# An antibody Fv against a bacterial FMN reductase-like protein

A lysine projects from a helix between a glutamate and an aspartate, a positive charge in acidic surroundings. It marks the site studied here on a bacterial NADPH-dependent FMN reductase-like domain-containing protein. All structures and binding outcomes below are computational estimates, and none has been measured.

Target sequence: MKPNILIITSSDGKNLELANKLNDLSKDFNGEFSVLKLSDYELPLYSTKEEENGTPEAAKALTDKFLSADGFIFLSPEYNGSVTPSFINSIAWVSRSGNEDWRSAFNNKPAAIGTHSGGGGNHVLMAMQSQLSFIGCHIVGRKLLTSYSKELNEDSAKSVLDLVAKLASK

Starting antibody Fv: VH: EVQLQQSGGELAKPGASVKMSCKSSGYSIAEGDMHWAKQAAGAGLEWIGYINAKYDAAAYNAAFKGKATLAADKSSSTAYMAAAALTSEDSAVYYCAREDGRYVEYWGQGTTLTVSS VL: DVLMTQAPLTLPVSLGDQASISCRSSQASPRGRRIGFLEWYLQKPGQSPALLIYKASNRFSGVPDRFSGSGSGTDFTLKISRVEAEDLGVYYCFQNFGRGYTFGGGTKLEIK

Computed backbone of the complex, before any changes:
Amino acid sequence: MKPNILIITSSDGKNLELANKLNDLSKDFNGEFSVLKLSDYELPLYSTKEEENGTPEAAKALTDKFLSADGFIFLSPEYNGSVTPSFINSIAWVSRSGNEDWRSAFNNKPAAIGTHSGGGGNHVLMAMQSQLSFIGCHIVGRKLLTSYSKELNEDSAKSVLDLVAKLASK
Amino acid sequence: EVQLQQSGGELAKPGASVKMSCKSSGYSIAEGDMHWAKQAAGAGLEWIGYINAKYDAAAYNAAFKGKATLAADKSSSTAYMAAAALTSEDSAVYYCAREDGRYVEYWGQGTTLTVSS
Amino acid sequence: DVLMTQAPLTLPVSLGDQASISCRSSQASPRGRRIGFLEWYLQKPGQSPALLIYKASNRFSGVPDRFSGSGSGTDFTLKISRVEAEDLGVYYCFQNFGRGYTFGGGTKLEIK
Repeated sequence: MKPNILIITSSDGKNLELANKLNDLSKDFNGEFSVLKLSDYELPLYSTKEEENGTPEAAKALTDKFLSADGFIFLSPEYNGSVTPSFINSIAWVSRSGNEDWRSAFNNKPAAIGTHSGGGGNHVLMAMQSQLSFIGCHIVGRKLLTSYSKELNEDSAKSVLDLVAKLASK
Repeated sequence: EVQLQQSGGELAKPGASVKMSCKSSGYSIAEGDMHWAKQAAGAGLEWIGYINAKYDAAAYNAAFKGKATLAADKSSSTAYMAAAALTSEDSAVYYCAREDGRYVEYWGQGTTLTVSS
Repeated sequence: DVLMTQAPLTLPVSLGDQASISCRSSQASPRGRRIGFLEWYLQKPGQSPALLIYKASNRFSGVPDRFSGSGSGTDFTLKISRVEAEDLGVYYCFQNFGRGYTFGGGTKLEIK
């Protein structure tokens, strides 16, 4: 059975274009790749007070998508040397919206990380690696760094897609 | 007023499949989650799962994974539950119920499934 | 994983009596969450379940004030201060963890 792999973008601009390009390139590999836009999930800012109002509908749905995934490709623009607020908020809700270990949506799942950045992009990649490896993902070593001056290397992208699919295989 | 109207009773043979429906009125099925529960004769309630039509997302009780499949059609505001590989242990009343993200407050009238032995 | 245990399984009463039904959860909440939400339902003979109490102690709209819920963590109680004929039926507790849901086994409230 083919692994389910989510290509997650935390913004709807160039990083969504990157997500779609990766999805198009993924067709030759042994995985069911799909694009997930965090912007489709309108989440209140996570807090313990907000949690007391119950789990938001969007948080339940996002958590269901993450739990069902066998692997990930995470994409974020670089906002002030880090990820978007939606990226952080989505991870916070997913870790709080399960009925098992707080890392169950992430633990031992392969993940690749990438960016389209207006700046250098190295800081957002470090931020993603730090957060995602902490919460239990196995981060693929090759990063997908793009910018206005650095186009996506398609051979590198294909290598990353193939690796994630292989590592996510059961 | 919110109402959940479930499809009529079903009689099935062992090994068959069934698909029952739950039509909502007074709200859009795209708002909130639709839950399903089972109650065999003389038994308590057992949660099956829910579907969220807006996000096309579902969660299942582990005991019903592979047995039950939940679906929703936003255009008709109707939720569906299908059950496969039926046995006499699947004979029960099946309820749909709506949750608005806080609590499960509206229940359908139930659909009786009888699987002949 | 969460088990919900109700007691008693059958509660015979006379009309006008106080009734008390308990529900115990095998765990207070999923890992890392503050509180699961405990709900109480009444299923009258031949009817669908009806919500009585949500978040352990809040009466749902239209529920008489003779119904009260209490408890936290793993131990919850539903009390009926003066049982009326319309209160007869099967009571279920229901643990709502946002993605995980479990019914208790039920308590039948019946006339002695």

Binder residues carry HC (heavy chain) or LC (light chain), numbered sequentially along each chain; all other residues are the target's. The lysine is K60, flanked by E57 and D64. Each mutant is made from and compared with the template, meaning the best design so far.

## The helix and its edges

What happens with A to V at HC position 57 and R to Y at LC position 33?

Result: Predicted binding is about the same, and the template stays. The larger HC V57 touches K65 as well as A61, while LC Y33 trades a salt bridge with E51 for packing against R96. HC Y50 stops packing on K60, so gains and losses may cancel.

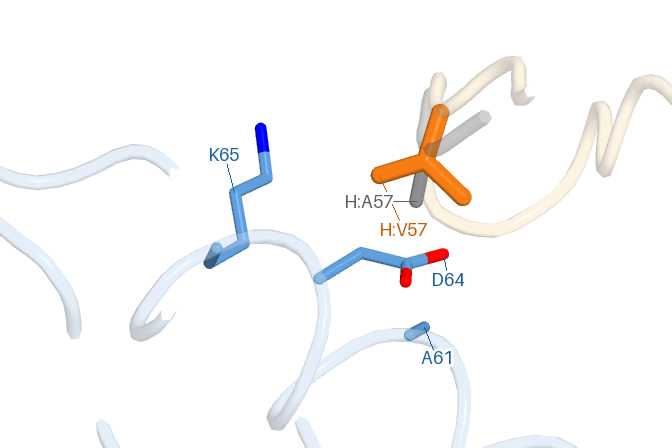
A to V at HC position 57 beside A61, D64 and K65, with the old side chain gray, the new one orange and target residues blue. Each close-up shows one of several predicted models, with close polar atoms joined by dashes; only those that persist from model to model count as bonds in the text.

What about Y to G at HC position 55, R to E at HC position 102 and F to Y at LC position 37?

Result: This mutant is expected to be a far weaker binder and is dropped. No reliable pose emerges. In the template, HC Y55 in CDR-H2 lies against Y41, E57, A58 and A61, and LC F37 rests on G54; HC R102 has no steady partner. Removing the tyrosine ring is a plausible cause, though the other changes may contribute.

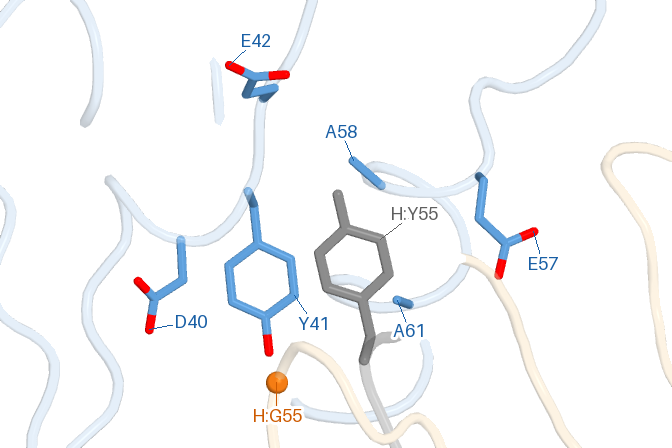
Y to G at HC position 55, with Y41, E57, A58 and A61.

How does Y to L at HC position 55 fare alongside R to Y at LC position 34?

Result: The calculation strongly disfavors the pair, which yields no dependable pose and is set aside. LC R34 only grazes E51 and E52 in the template, so suspicion falls on HC position 55. Leucine is hydrophobic but may be unable to replace a broad, flat ring.

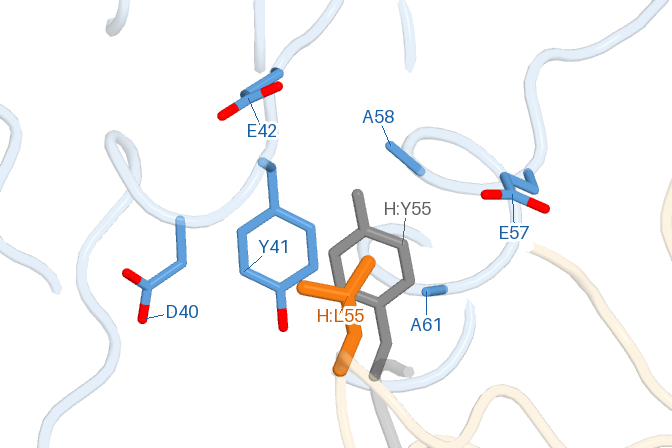
Y to L at HC position 55, with Y41, E57, A58 and A61.

What follows from D to F at HC position 33 and G to K at HC position 101?

Result: The pair is predicted to strengthen binding and becomes the template. HC D33 in CDR-H1 forms a salt bridge with K60 but sits near the like charge of E57. Phenylalanine packs against both, probably relieving that repulsion. HC K101 only brushes T55, while new hydrogen bonds link LC R34 to the G98 backbone and the LC G100 backbone to N99. Neither change is tested alone.

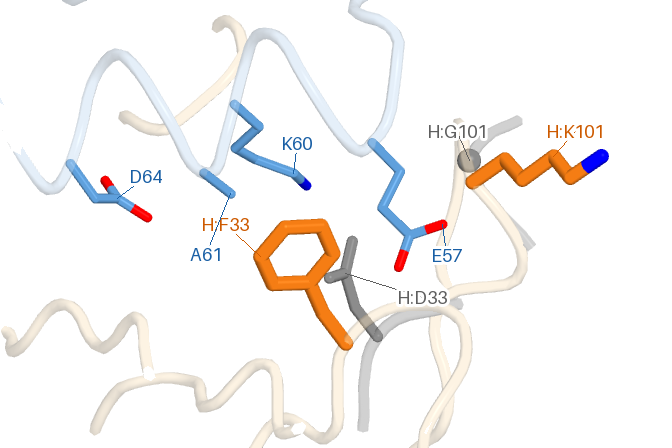
D to F at HC position 33 and G to K at HC position 101, with E57, K60, A61 and D64.

What is the effect of N to V at HC position 52 with R to Q at LC position 33?

Result: The combination is computed to be unfavorable and is not kept. Valine cannot reproduce the hydrogen bond from HC N52 to E57, and neutral glutamine gives up the LC R33 salt bridge with E51. Other contacts go too, including HC Y50 against K60. Either polar loss could matter.

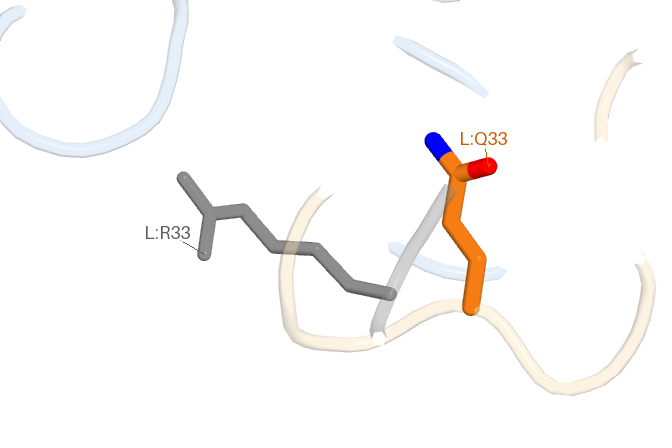
R to Q at LC position 33, with the old binder laid onto the new pose and no target residue close enough to draw.

## The heavy-chain loops and neighboring light-chain positions

What if Y to G at HC position 55 comes with R to D at HC position 102 and F to L at LC position 37?

Result: A much weaker binder is expected, with no reliable pose, so the template stands. Besides the HC Y55 ring, the changes remove the LC F37 ring from G54 and an arginine that now bonds to the N53 backbone. Aspartate may also suit this acidic region poorly.

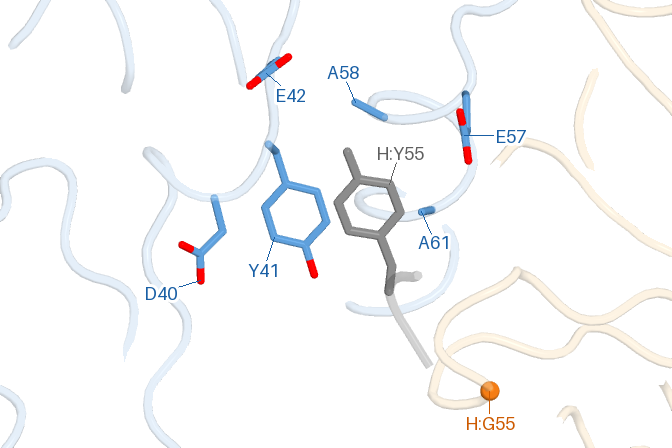
Y to G at HC position 55, laid onto the earlier design's pose, with Y41, E57, A58 and A61.

How do G to M at HC position 32, Y to F at HC position 55 and G to S at LC position 100 perform together?

Result: They are predicted to weaken binding and are discarded. HC F55 still covers Y41, A58 and A61, and LC S100 hydrogen-bonds to N99. However, E57 loses its bonds to HC N52 and the backbone at HC position 32, and acidic HC D100 moves close to it. The poorer environment around E57 may explain the decline.

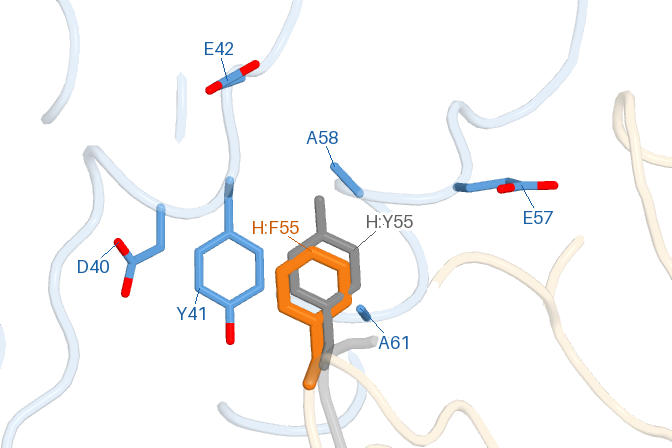
Y to F at HC position 55, with Y41, E57, A58 and A61.

What comes of R to H at HC position 102 and G to I at LC position 100?

Result: This mutant is favored by the calculation and becomes the template. HC H102 in CDR-H3 keeps the hydrogen bond to the N53 backbone and packs on G54 instead of N53. LC I100 in CDR-L3 replaces a backbone bond to N99 with packing. A closer fit to these target loops may outweigh the loss of the LC R34 bond to G98.

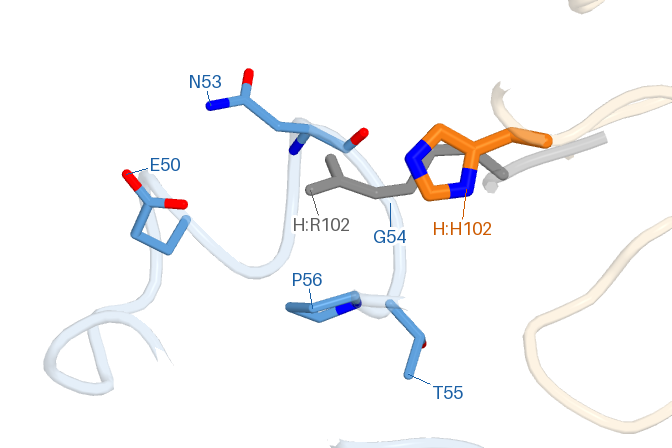
R to H at HC position 102, with N53, G54, T55 and P56.

What about Y to L at HC position 55, F to I at LC position 37 and I to A at LC position 100?

Result: The set is computed to be highly unfavorable and is dropped, having no trustworthy pose. Each change shrinks a packing side chain: HC Y55 on the helix, LC F37 on N53 and G54, and LC I100 on N99. Their separate costs cannot be resolved.

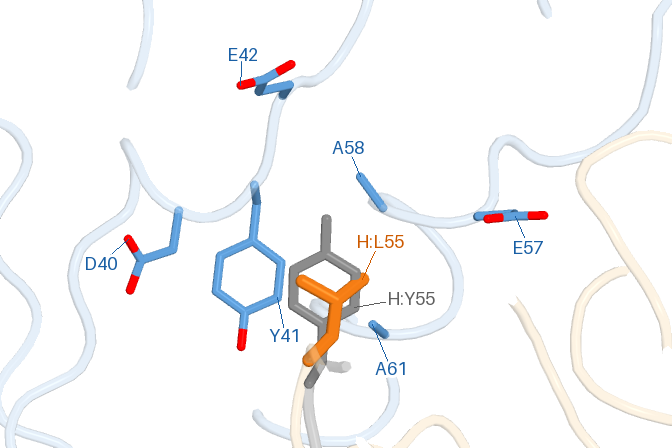
Y to L at HC position 55, with Y41, E57, A58 and A61.

## CDR-L1 and the contacts around E57

How does this template respond to N to V at HC position 52 and R to Q at LC position 33?

Result: Predicted binding weakens sharply, and the template is retained. LC position 33 has no steady contact before or after. HC V52 packs on E57 without hydrogen-bonding to it, which makes that bond the likelier loss, despite new packing of LC I35 on E52.

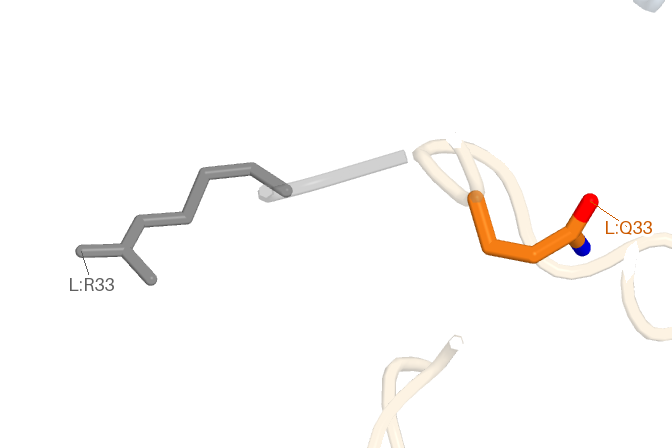
R to Q at LC position 33, with the old binder laid onto the new pose and no target residue within drawing range.

What happens when R to Q at LC position 33 is paired with R to K at LC position 34?

Result: The calculation finds little difference, so the template stays. LC Q33 just brushes E51, and LC K34 keeps the hydrogen bond to T55 while losing packing on E51 and E52. Glutamine appears tolerated, pointing further to HC V52 as the previous mutant's problem.

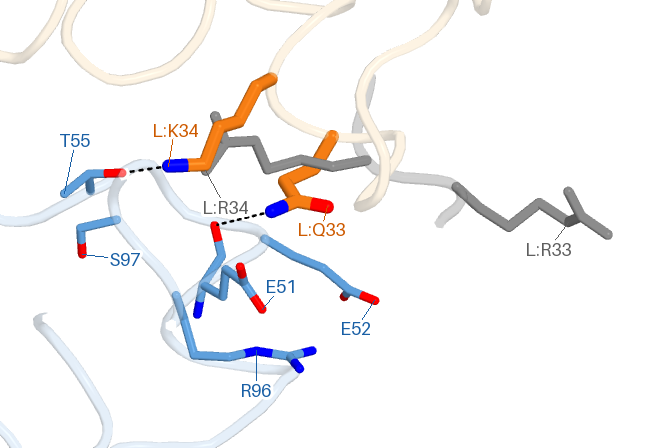
R to K at LC position 34 and R to Q at LC position 33, with the old binder laid onto the new pose near E51, E52 and T55.

What do F to Y at HC position 33, R to K at LC position 34 and K to Y at LC position 55 produce?

Result: This mutant is expected to be a stronger binder and becomes the template. HC Y33 keeps the packing on E57 and K60 and adds hydrogen bonds to the backbone of E57 and A61. Neither new LC side chain holds a steady contact, so the added hydroxyl is an attractive explanation. The LC F97 and LC R99 backbones also gain bonds to N99, while HC H102 loses its bond to N53.

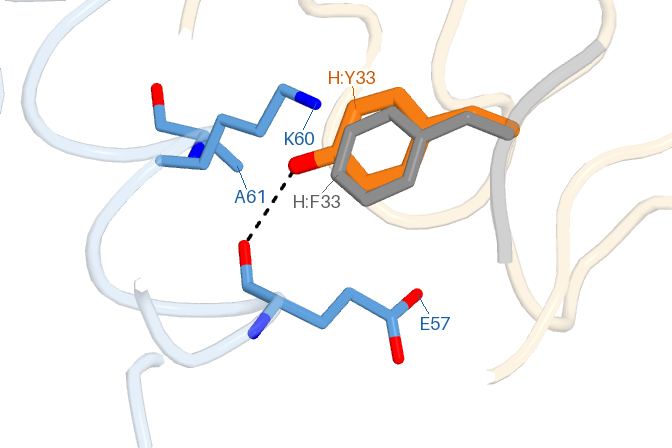
F to Y at HC position 33, with E57, K60 and A61.

What is the effect of N to V at HC position 52, P to F at LC position 30 and N to E at LC position 96?

Result: The calculation disfavors them heavily, and they are not kept. Both LC positions gain contacts where they had no steady ones: LC F30 packs along G98 to D101, and LC E96 forms a salt bridge with K60. Yet HC V52 cannot hydrogen-bond to E57, HC Y33 loses its bonds to the helix, and HC Y50 stops packing on K60. The new contacts apparently cannot compensate.

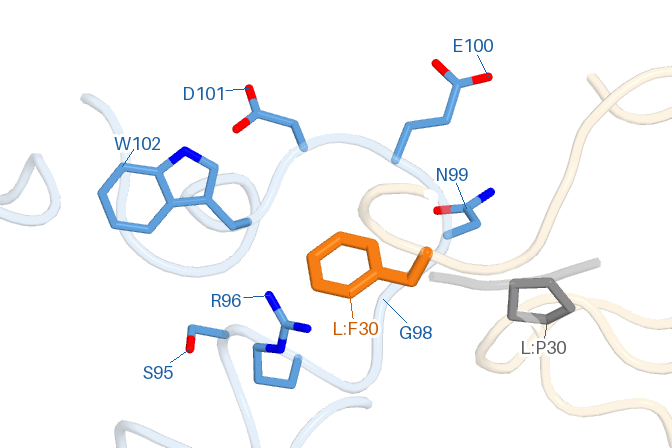
P to F at LC position 30, with G98, N99, E100 and D101.

What about Y to F at HC position 33 with R to Q at LC position 33?

Result: The pair is predicted to weaken binding, leaving the template in place. HC F33 retains the packing but lacks the bonds to the E57 and A61 backbone. LC position 33 grazes E51, E52 and G54 either way, so the missing hydroxyl is the probable cause.

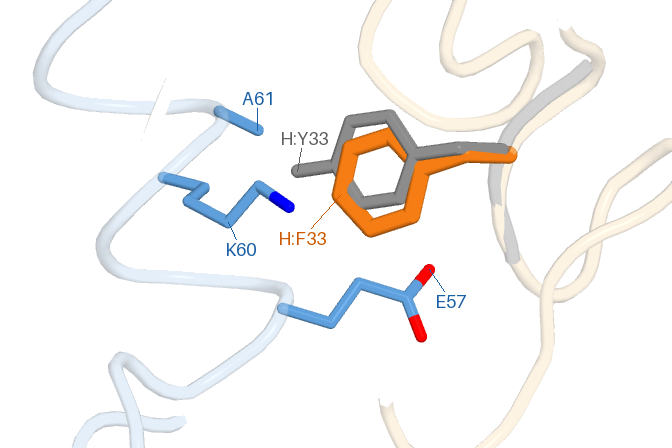
Y to F at HC position 33, with E57, K60 and A61.

## The whole interface

The best design carries HC Y33, HC K101, HC H102, LC K34, LC Y55 and LC I100. It has a confidently modelled interface and is expected to be a far stronger binder than the start.

Final antibody Fv: VH: EVQLQQSGGELAKPGASVKMSCKSSGYSIAEGYMHWAKQAAGAGLEWIGYINAKYDAAAYNAAFKGKATLAADKSSSTAYMAAAALTSEDSAVYYCAREDKHYVEYWGQGTTLTVSS VL: DVLMTQAPLTLPVSLGDQASISCRSSQASPRGRKIGFLEWYLQKPGQSPALLIYYASNRFSGVPDRFSGSGSGTDFTLKISRVEAEDLGVYYCFQNFGRIYTFGGGTKLEIK

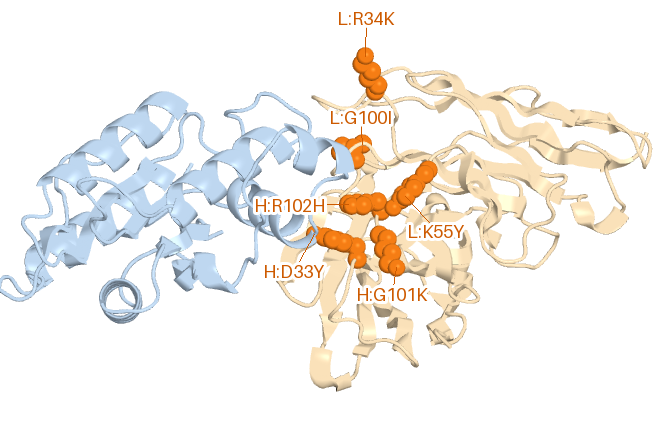
The final complex, with the target pale blue, the binder pale orange and side chains that differ from the start as orange spheres.

The predictions favor aromatic packing and hydrogen bonding along the helix from E57 to K65. They prefer tyrosine at HC position 33 against E57 and K60, asparagine at HC position 52 to bond with E57, and tyrosine at HC position 55 over Y41, A58 and A61. Around these, HC E99 and LC Y101 engage K60, and HC Y50 and LC R99 engage D64, though none of them is varied. At the edges, the favored design packs HC H102 and LC F37 on G54, and LC I100 on N99. LC positions 33 and 34 appear more permissive.

The calculations argue against glycine or leucine at HC position 55, valine at HC position 52 and acidic side chains beside E57, with the caution that each of these is tested alongside other changes.